# Fitting an antibody to a polymer-forming cytoskeletal protein

The target was a polymer-forming cytoskeletal protein from Rhodospirillales, or possibly one domain of it. The binding site spanned several strands and loops, mixing a small hydrophobic patch with many charged side chains.

Target sequence: MSIELPRRPATPFSAVPSALTPVEVETKTPPDAPKTETKARQMRVGRGITLSGEIKGCDWLLVEGSVEATLLECSAIEIAGSGVFKGTATVDNAEISGRFEGSLTLRKRLFIRQSGRVSGEIRYGQLEVECGGRLSGDIGSEEVTPRRD

The starting binder, an antibody Fv: VH: DVQLQESGPSLVKPSQTLSLTCSVTGDSMNWYDWSWIRKFPGNRLEYMGLVDSDVNTNYNPSLKSRISITRDTSKNQYYLDLNSVTTEDTATYYCANSPQEYWGQGTLVTVSA VL: DIVLTQSPATLSVTPGNSVSLSCRASQSVDWMLHWYQQKSHESPRLLIKFADLLVSGIPSRFSGSGSGTDFTLSINSVETEDFGMYFCQQNDDLPLTFGGGTKLEIK

Modelled complex:
């Protein structure tokens, strides 16, 4: 039995960078100081590249190659069709067209595309799966405390 | 499946506040960030701002003194208030979520006397 | 603010021919550049994300290239359904900004 998820892919507005809540502090900025508070911290692991280790503090991680890592304090991961991620990731949002194996905890949304294959210990707030996507293992939603208005 | 629909006045007078509502169906607001984008005559698009799942806001600095984005989870709605409008604010207004996979159909708002 | 300059403003093409649309950023956005299509009376549709990643469900005649400041959207063998507006958009640095658009029209 497959779930029909005919939605278009997530837009680049997803997983807004951590700098979205700027602190209103009156400070003098040196002329050549980097604008790190507004700039996305991004990493792209290209096809044919293999990376292992720990990745911390990415706003956007795009995996086209092979990564075996622990991903901490990150906002979004996208695994392209050629990409493979093995290890542990805790992020807000994920879109997966390639393979994920290991422990995946989404604070918000997991989107598995038609070619996506996700296995292991998987927790999410919301799940979308395109027809053809696969998800297996120890799977459960984590209740996200609703925002009070 | 998430659907978004803008509603509000199609005509607003200069110096007034433009107020729009985005109604969300098909899912809970708590898993998305919610944004407003507008398209001017001449096809220029402008990101206006968003409200995230923790009710933090991020506004385009060009609008920061005039814009307010709020939400009401119990009604599954979020709102745009744009103060002190001028004819330069005439545009088609879109609501969208992050991921920006779901957009409203847009509503044209004309600012004229 | 990062300014995205699209050229040309209008591009007339006979169906079956190929075209390239340009987007240039006022400073590097690395690979954080995305392309949208908007047809008359429709909402924008994402075509290419992260410079060159084709969105699922988008025809393979669309492709993207470039990095840093210069980006190109290519349409191989334009079809009648492709006419409309095309926008680039960056999310490397706040505020998020769009290009001025290119209108693709029938010649």
């Amino acid at each position: 039995m497959s779930i029909e998820l005919p939605r278009r892919p997530a837009t680049p507005f997803s997983a807004v960078p951590s700098a979205l809540t700027p602190v209103e502090v009156e400070t003098k900025t040196p002329p050549d100081a980097p604008k790190t508070e507004t700039k996305a911290r991004q990493m792209r692991v290209g096809r044919g590249i293999t990376l292992s280790g720990e990745i911390k503090g990415c706003d956007w991680l795009l995996v086209e190659g092979s990564v075996e890592a622990t991903l901490l304090e990150c906002s979004a991961i996208e695994i392209a069709g050629s990409g493979v991620f093995k290890g542990t990731a805790t992020v807000d949002n994920a879109e997966i067209s390639g393979r994920f194996e290991g422990s995946l905890t989404l604070r918000k949304r997991l989107f598995i595309r038609q070619s996506g294959r996700v296995s292991g210990e998987i927790r999410y707030g919301q799940l979308e799966v395109e027809c053809g996507g696969r998800l297996s293992g120890d799977i459960g939603s984590e209740e996200v405390t609703p925002r009070r208005d | 499946d998430v659907q978004l629909q803008e509603s509000g006045p199609s005509l607003v007078k200069p110096s007034q506040t433009l107020s729009l509502t985005c109604s969300v169906t098909g899912d809970s607001m708590n898993w998305y960030d919610w944004s407003w984008i507008r398209k001017f005559p001449g096809n220029r698009l402008e990101y206006m701002g968003l409200v995230d799942s923790d009710v933090n806001t991020n506004y385009n600095p060009s609008l920061k003194s005039r814009i307010s984005i709020t939400r009401d989870t119990s009604k599954n709605q979020y709102y745009l208030d744009l103060n002190s409008v001028t004819t330069e604010d005439t545009a088609t207004y879109y609501c969208a979520n992050s991921p920006q996979e779901y957009w409203g159909q847009g509503t044209l708002v004309t600012v004229s006397a | 603010d990062i300014v995205l300059t699209q050229s040309p403003a209008t591009l007339s093409v006979t169906p079956g021919n190929s075209v390239s649309l340009s987007c240039r950023a006022s400073q590097s956005v690395d690979w954080m550049l995305h392309w949208y299509q908007q047809k008359s009376h429709e909402s924008p549709r994402l075509l290419i994300k992260f410079a060159d990643l084709l969105v699922s469900g988008i025809p393979s005649r669309f492709s993207g290239s470039g990095s840093g400041t210069d980006f190109t959207l290519s349409i191989n063998s334009v079809e009648t359904e492709d006419f409309g507006m095309y926008f680039c958009q960056q999310n490397d640095d706040l505020p998020l900004t769009f290009g001025g658009g290119t209108k693709l029209e029938i010649k």

Heavy and light chain residues carry the prefixes H: and L:, target residues carry none, and numbering is sequential along each chain. The site's strands held hydrophobic W60 and L62, basic R44, and acidic E78 and E95, while its loops supplied K39, K108 and a tail ending at D149.

Every structure and effect here came from comparing computed models, and nothing was measured.

## 1. H:Q100L, H:E101I, L:F50Y and L:D92L

Carrying these four replacements, the binder was predicted to bind far worse than the starting design. Originally, L:D92 formed a salt bridge with K39, L:F50 lay against W60 and L62, and H:E101 touched P9, while H:Q100 had no steady partner. The variant could not be placed reliably, so its contacts were unknown. Losing the salt bridge may have mattered, but no replacement could be singled out.

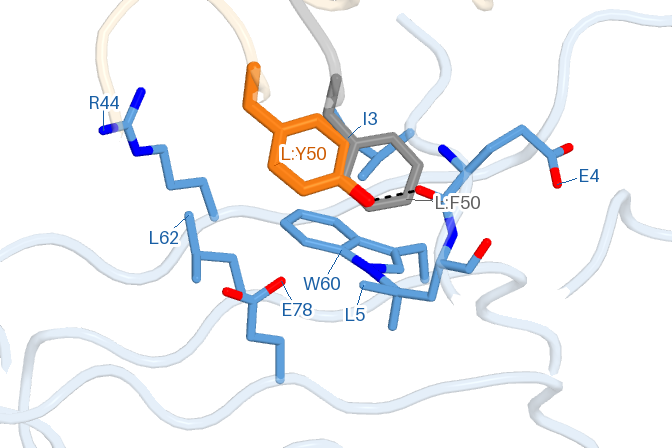
L:F50Y near R44, W60, L62 and E78, with the old side chain gray, the new one orange and target residues blue. Here and below, any dashes link polar atoms that lie close in one sampled model; the description keeps to bonds found in a majority of the models.

## 2. H:D54S, H:Q100L, L:W31F and L:F50Y

Under these replacements, predicted affinity fell far below that of the start. L:W31 had covered Q42, M43, R44 and L62, whereas the smaller phenylalanine reached R44 and W60. L:Y50 gained a hydrogen bond to E78 but lacked the old backbone bond to R44. Contacts at both heavy chain positions stayed minimal. The binder also shifted, breaking the links from H:D33 and H:S53 to K108, and the losses presumably outweighed the gains.

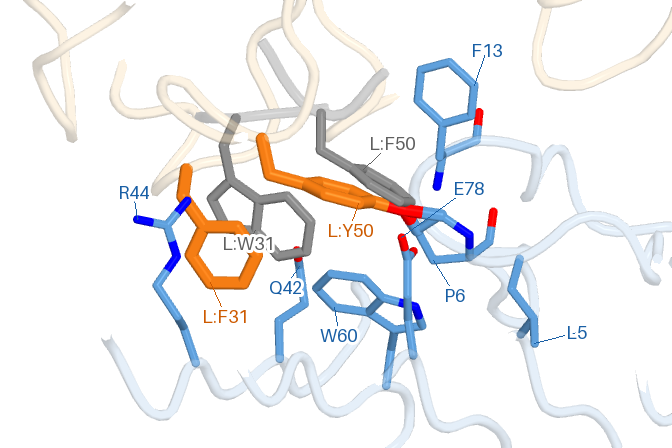
L:F50Y and L:W31F beside F13, Q42, R44, W60 and E78.

## 3. H:N30L

With H:N30L in place, the modelled binder appeared to outbind the starting design. The asparagine, in CDR-H1, had made no steady contact, but leucine settled against P146 and R148 in the target's tail. New hydrogen bonds also joined H:R71 to the backbone of R147, and the backbone of H:D72 to D149.

A proline ring and the hydrocarbon stem of an arginine both suit a nonpolar neighbour, so leucine probably helped hold the tail against the heavy chain. This became the best design so far.

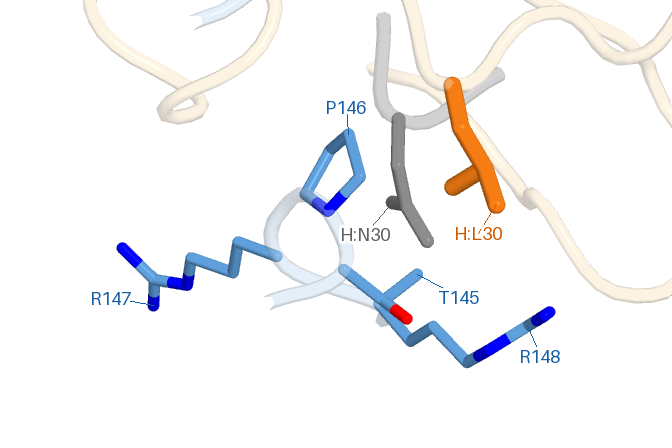
H:N30L alongside T145, P146, R147 and R148.

## 4. H:V55I

The H:V55I variant's predicted affinity seemed about the same as that of the best design so far. Valine at this CDR-H2 position already rested on R147. Isoleucine also reached D149, which gained a hydrogen bond from H:T73. These extra contacts apparently added little, and the replacement was not kept.

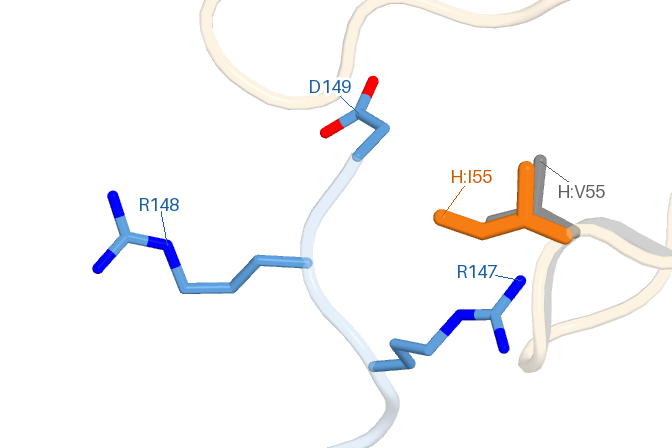
H:V55I next to R147, R148 and D149.

## 5. L:D92V

Carrying L:D92V, the binder was expected to bind far worse than the best design so far. Valine preserved this CDR-L3 position's backbone hydrogen bond with A40 but could not replace the aspartate's salt bridge to K39. The binder moved, and L:L94 lost its backbone bond with T38. The charge pair likely anchored the loop, which would also fit the first design, where this position held leucine.

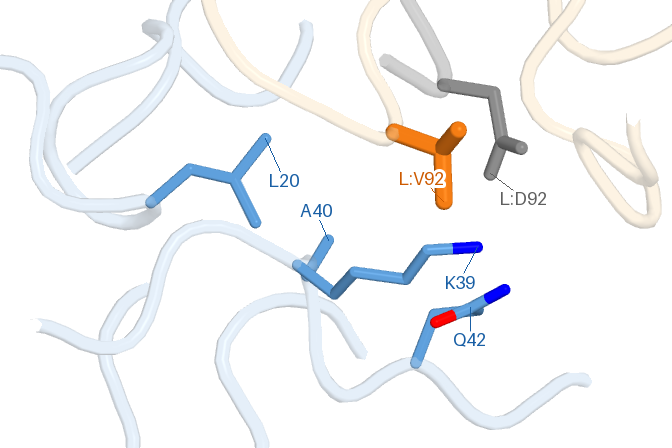
L:D92V with K39, A40 and Q42.

## 6. L:K49Y

Under L:K49Y, computed affinity dropped sharply from that of the best design so far. Although it belongs to the framework, L:K49 had formed salt bridges with E78 and E95. With tyrosine there, no dependable binding arrangement emerged. A neutral ring cannot balance neighbouring acids, which suggests that the positive charge was important.

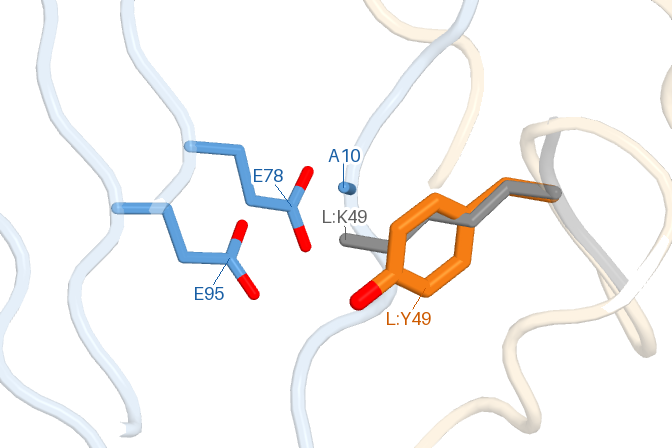
L:K49Y laid onto the earlier design's pose, near E78 and E95.

## 7. H:Y32P, H:N97L, H:Y102F and L:D52A

With these replacements in place, the binder was predicted to fall far short of the best design so far. H:Y32 had hydrogen-bonded to R109, H:Y102 had leaned on R8, and L:D52 had paired with R44, while H:N97 had no lasting contact. The variant's position on the target was uncertain. Proline and alanine removed polar groups that had engaged arginines, and proline may have distorted CDR-H1, but these effects could not be separated.

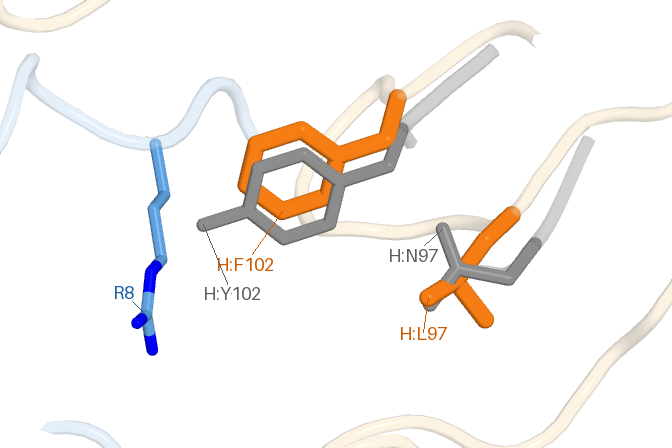
H:Y102F and H:N97L laid onto the earlier design's pose, with R8.

## 8. H:V55A, H:A96V, L:D93Y and L:L94F

This variant's predicted affinity was seemingly higher than that of the best design so far. In CDR-L3, L:Y93 stayed against K39 but gave up the aspartate's contacts with T38. L:F94 kept the packing and backbone bond with T38, without leucine's reach to V16 and P17. H:A55 only grazed R147, and H:V96, like the alanine before it, had no steady target contact.

The binder shifted, and the contacts did not explain the gain. All four replacements were carried forward with H:N30L as the new best design so far.

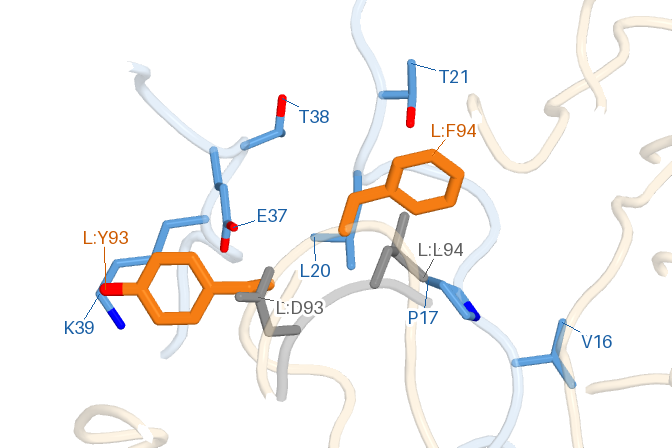
L:L94F and L:D93Y near V16, P17, T38 and K39.

## 9. H:S35G

Carrying H:S35G, the binder was predicted to bind much like the best design so far. Neither serine nor glycine at this CDR-H1 position steadily touched the target, which may explain the indifference despite a shift in pose. Serine stayed.

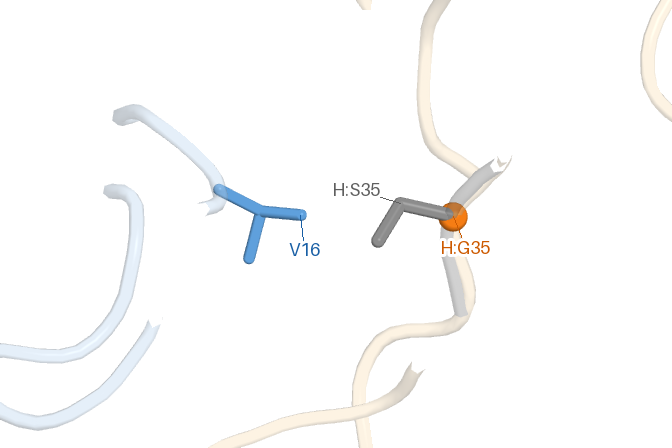
H:S35G shown with V16.

## 10. L:D30I

Under L:D30I, modelled affinity moved steeply downward from the best design so far. The CDR-L1 aspartate had made a salt bridge with K39 and a hydrogen bond to Q42. Isoleucine still touched Q42 but could form neither bond, and L:W31 lost its own hydrogen bond to Q42 as the binder moved. New heavy chain contacts with F13 apparently could not make up for this polar network.

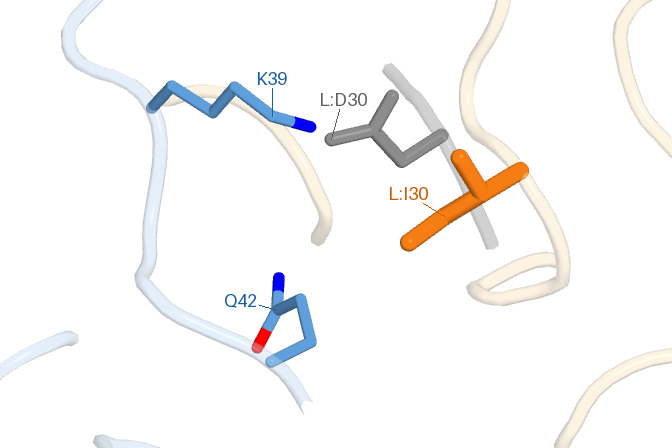
L:D30I beside K39 and Q42.

## 11. H:W31L, H:N58Q, H:P99Y and H:Y102W

With this set in place, the modelled binder appeared to underperform the best design so far. H:L31 retained G125, Q126 and P146 but lost the tryptophan's contacts with K108 and R109, and neighbouring H:Y32 lost its hydrogen bond to R109. In CDR-H3, H:Y99 added a hydrogen bond to N93, while H:W102 let go of R8. H:Q58 merely brushed A10. Shrinking the broad tryptophan surface was a plausible cost, though it was never tested alone.

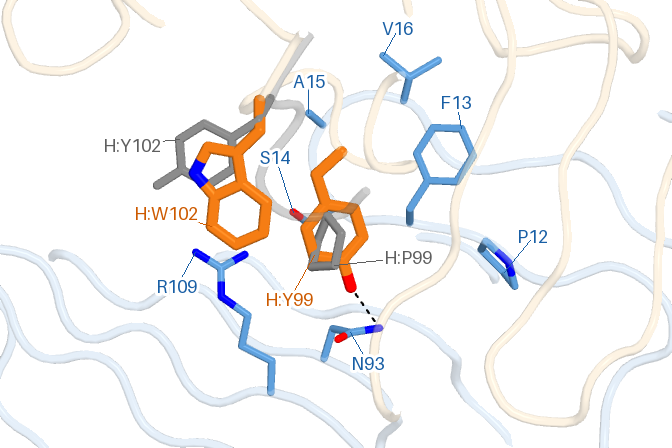
H:P99Y and H:Y102W with F13, V16, N93 and R109.

## 12. H:Y102N

Compared with the best design so far, the H:Y102N variant seemed to have about the same computed affinity. Asparagine gave up the tyrosine's contact with R8, while the binder shifted and H:P99 met N93. The aromatic contact was probably dispensable, but the replacement was not adopted.

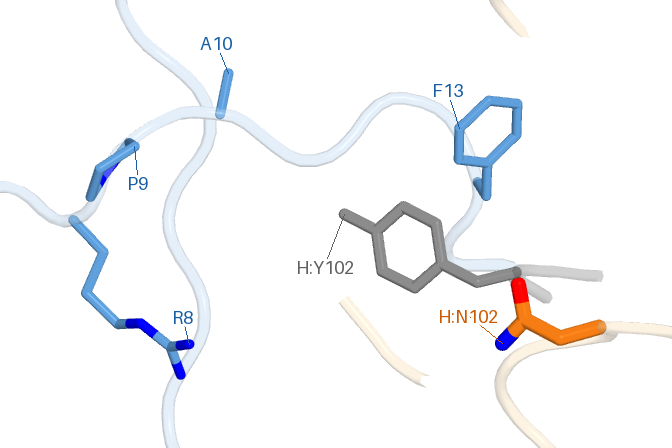
H:Y102N near R8, P9, A10 and F13.

## 13. L:D30A

Carrying L:D30A, the binder was predicted to bind far more weakly than the best design so far. Alanine lost the salt bridge to K39 and scarcely reached Q42. In the altered pose, the hydrogen bonds from L:W31 to Q42 and from the L:F50 backbone to R44 also disappeared. Since both a bulky and a small nonpolar residue fared badly here, the missing carboxylate was a likelier cause than size.

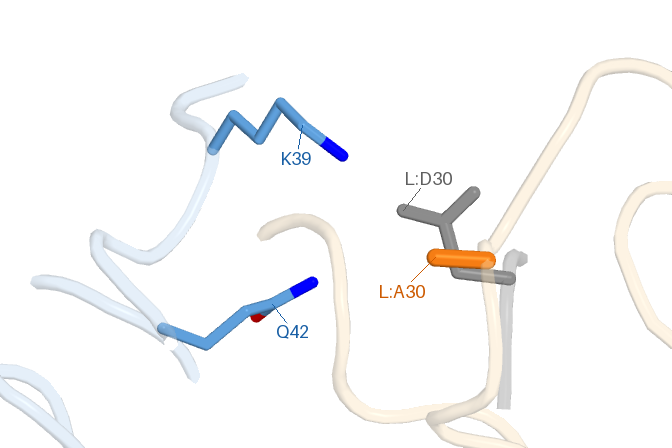
L:D30A beside K39 and Q42.

## 14. H:S98R

Under H:S98R, expected affinity sank far below that of the best design so far. This CDR-H3 serine had no steady target contact in that design, and the arginine variant found no trustworthy placement, so contacts offered no explanation. A long, charged side chain may simply not have fitted.

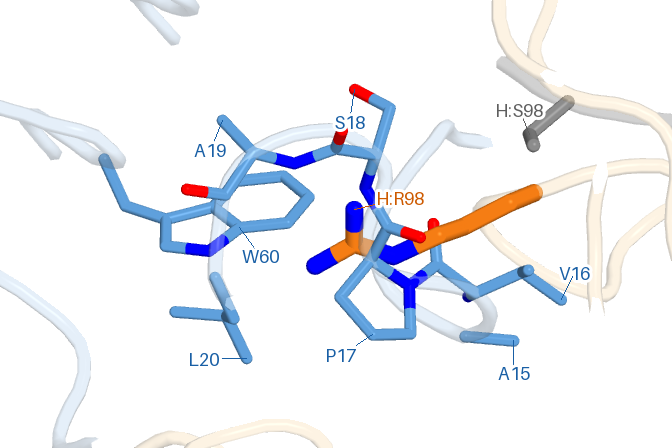
H:S98R laid onto the earlier design's pose, near V16, P17, S18 and W60.

## 15. L:Y93G

With L:Y93G in place, the binder was predicted to trail the best design so far by a wide margin. Tyrosine had lain against K39, whereas glycine made only a glancing contact with E24. The binder shifted, L:D30 lost hold of Q42, and K108 swapped its salt bridge from H:D33 to H:D54. Both aspartate and tyrosine had offered K39 a side chain to rest on, so glycine may have removed that support and loosened CDR-L3.

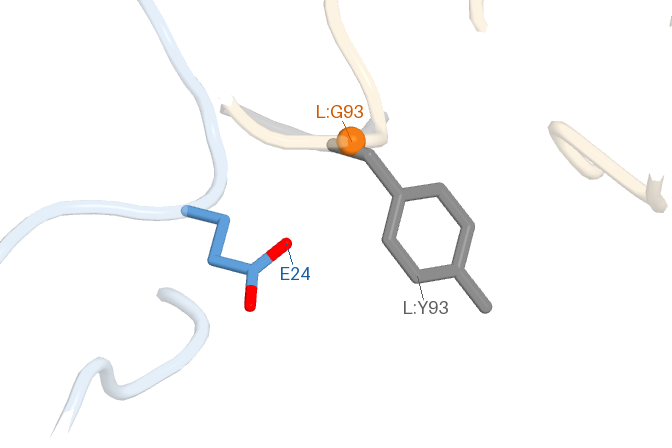
L:Y93G with E24, the old binder laid onto the new pose.

## 16. L:H34K

The L:H34K variant's predicted affinity seemed far lower than that of the best design so far. The CDR-L1 histidine had no persistent target contact in that design, and the variant's pose was unresolved, leaving the cause unclear. This position usually lies near the junction of the two antibody domains, where burying a charge could be costly.

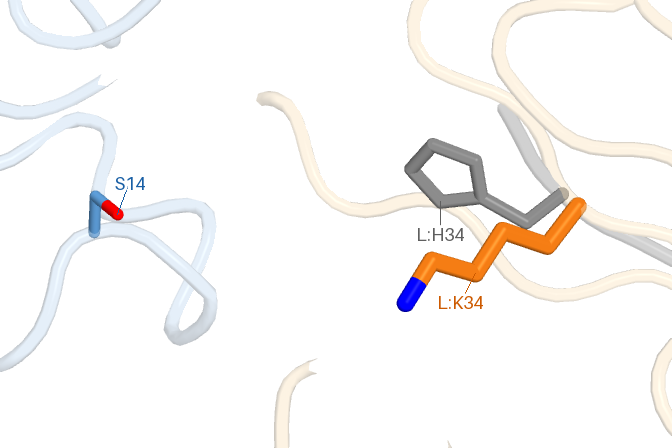
L:H34K shown with S14.

## What the predictions favor

The best design overall was design 8, which carried H:N30L, H:V55A, H:A96V, L:D93Y and L:L94F. It was predicted to bind better than the start, with a confidently modelled interface.

Its sequence: VH: DVQLQESGPSLVKPSQTLSLTCSVTGDSMLWYDWSWIRKFPGNRLEYMGLVDSDANTNYNPSLKSRISITRDTSKNQYYLDLNSVTTEDTATYYCVNSPQEYWGQGTLVTVSA VL: DIVLTQSPATLSVTPGNSVSLSCRASQSVDWMLHWYQQKSHESPRLLIKFADLLVSGIPSRFSGSGSGTDFTLSINSVETEDFGMYFCQQNDYFPLTFGGGTKLEIK

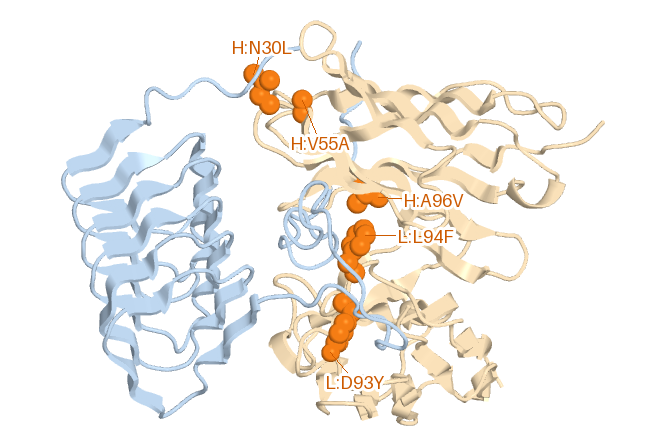
The whole final complex, with the target pale blue, the binder pale orange and side chains that differ from the start as orange spheres.

On the light chain, the predictions favor matching the target's charges: aspartates at L:30 and L:92 for K39 and Q42, and lysine at L:49 for E78 and E95. They also favor a side chain at L:93 that can lie against K39. Aromatic L:W31 and L:F50 covered the strands around R44, W60 and L62, though they were only changed alongside other residues.

On the heavy chain, they favor leucine at H:30 against P146, the only replacement that helped on its own. Less directly, they support keeping the large rings of H:W31 and H:Y32 beside R109.

The predictions argue against trading the light chain's salt bridges for uncharged side chains, placing glycine at L:93, or introducing long basic residues at H:98 or L:34.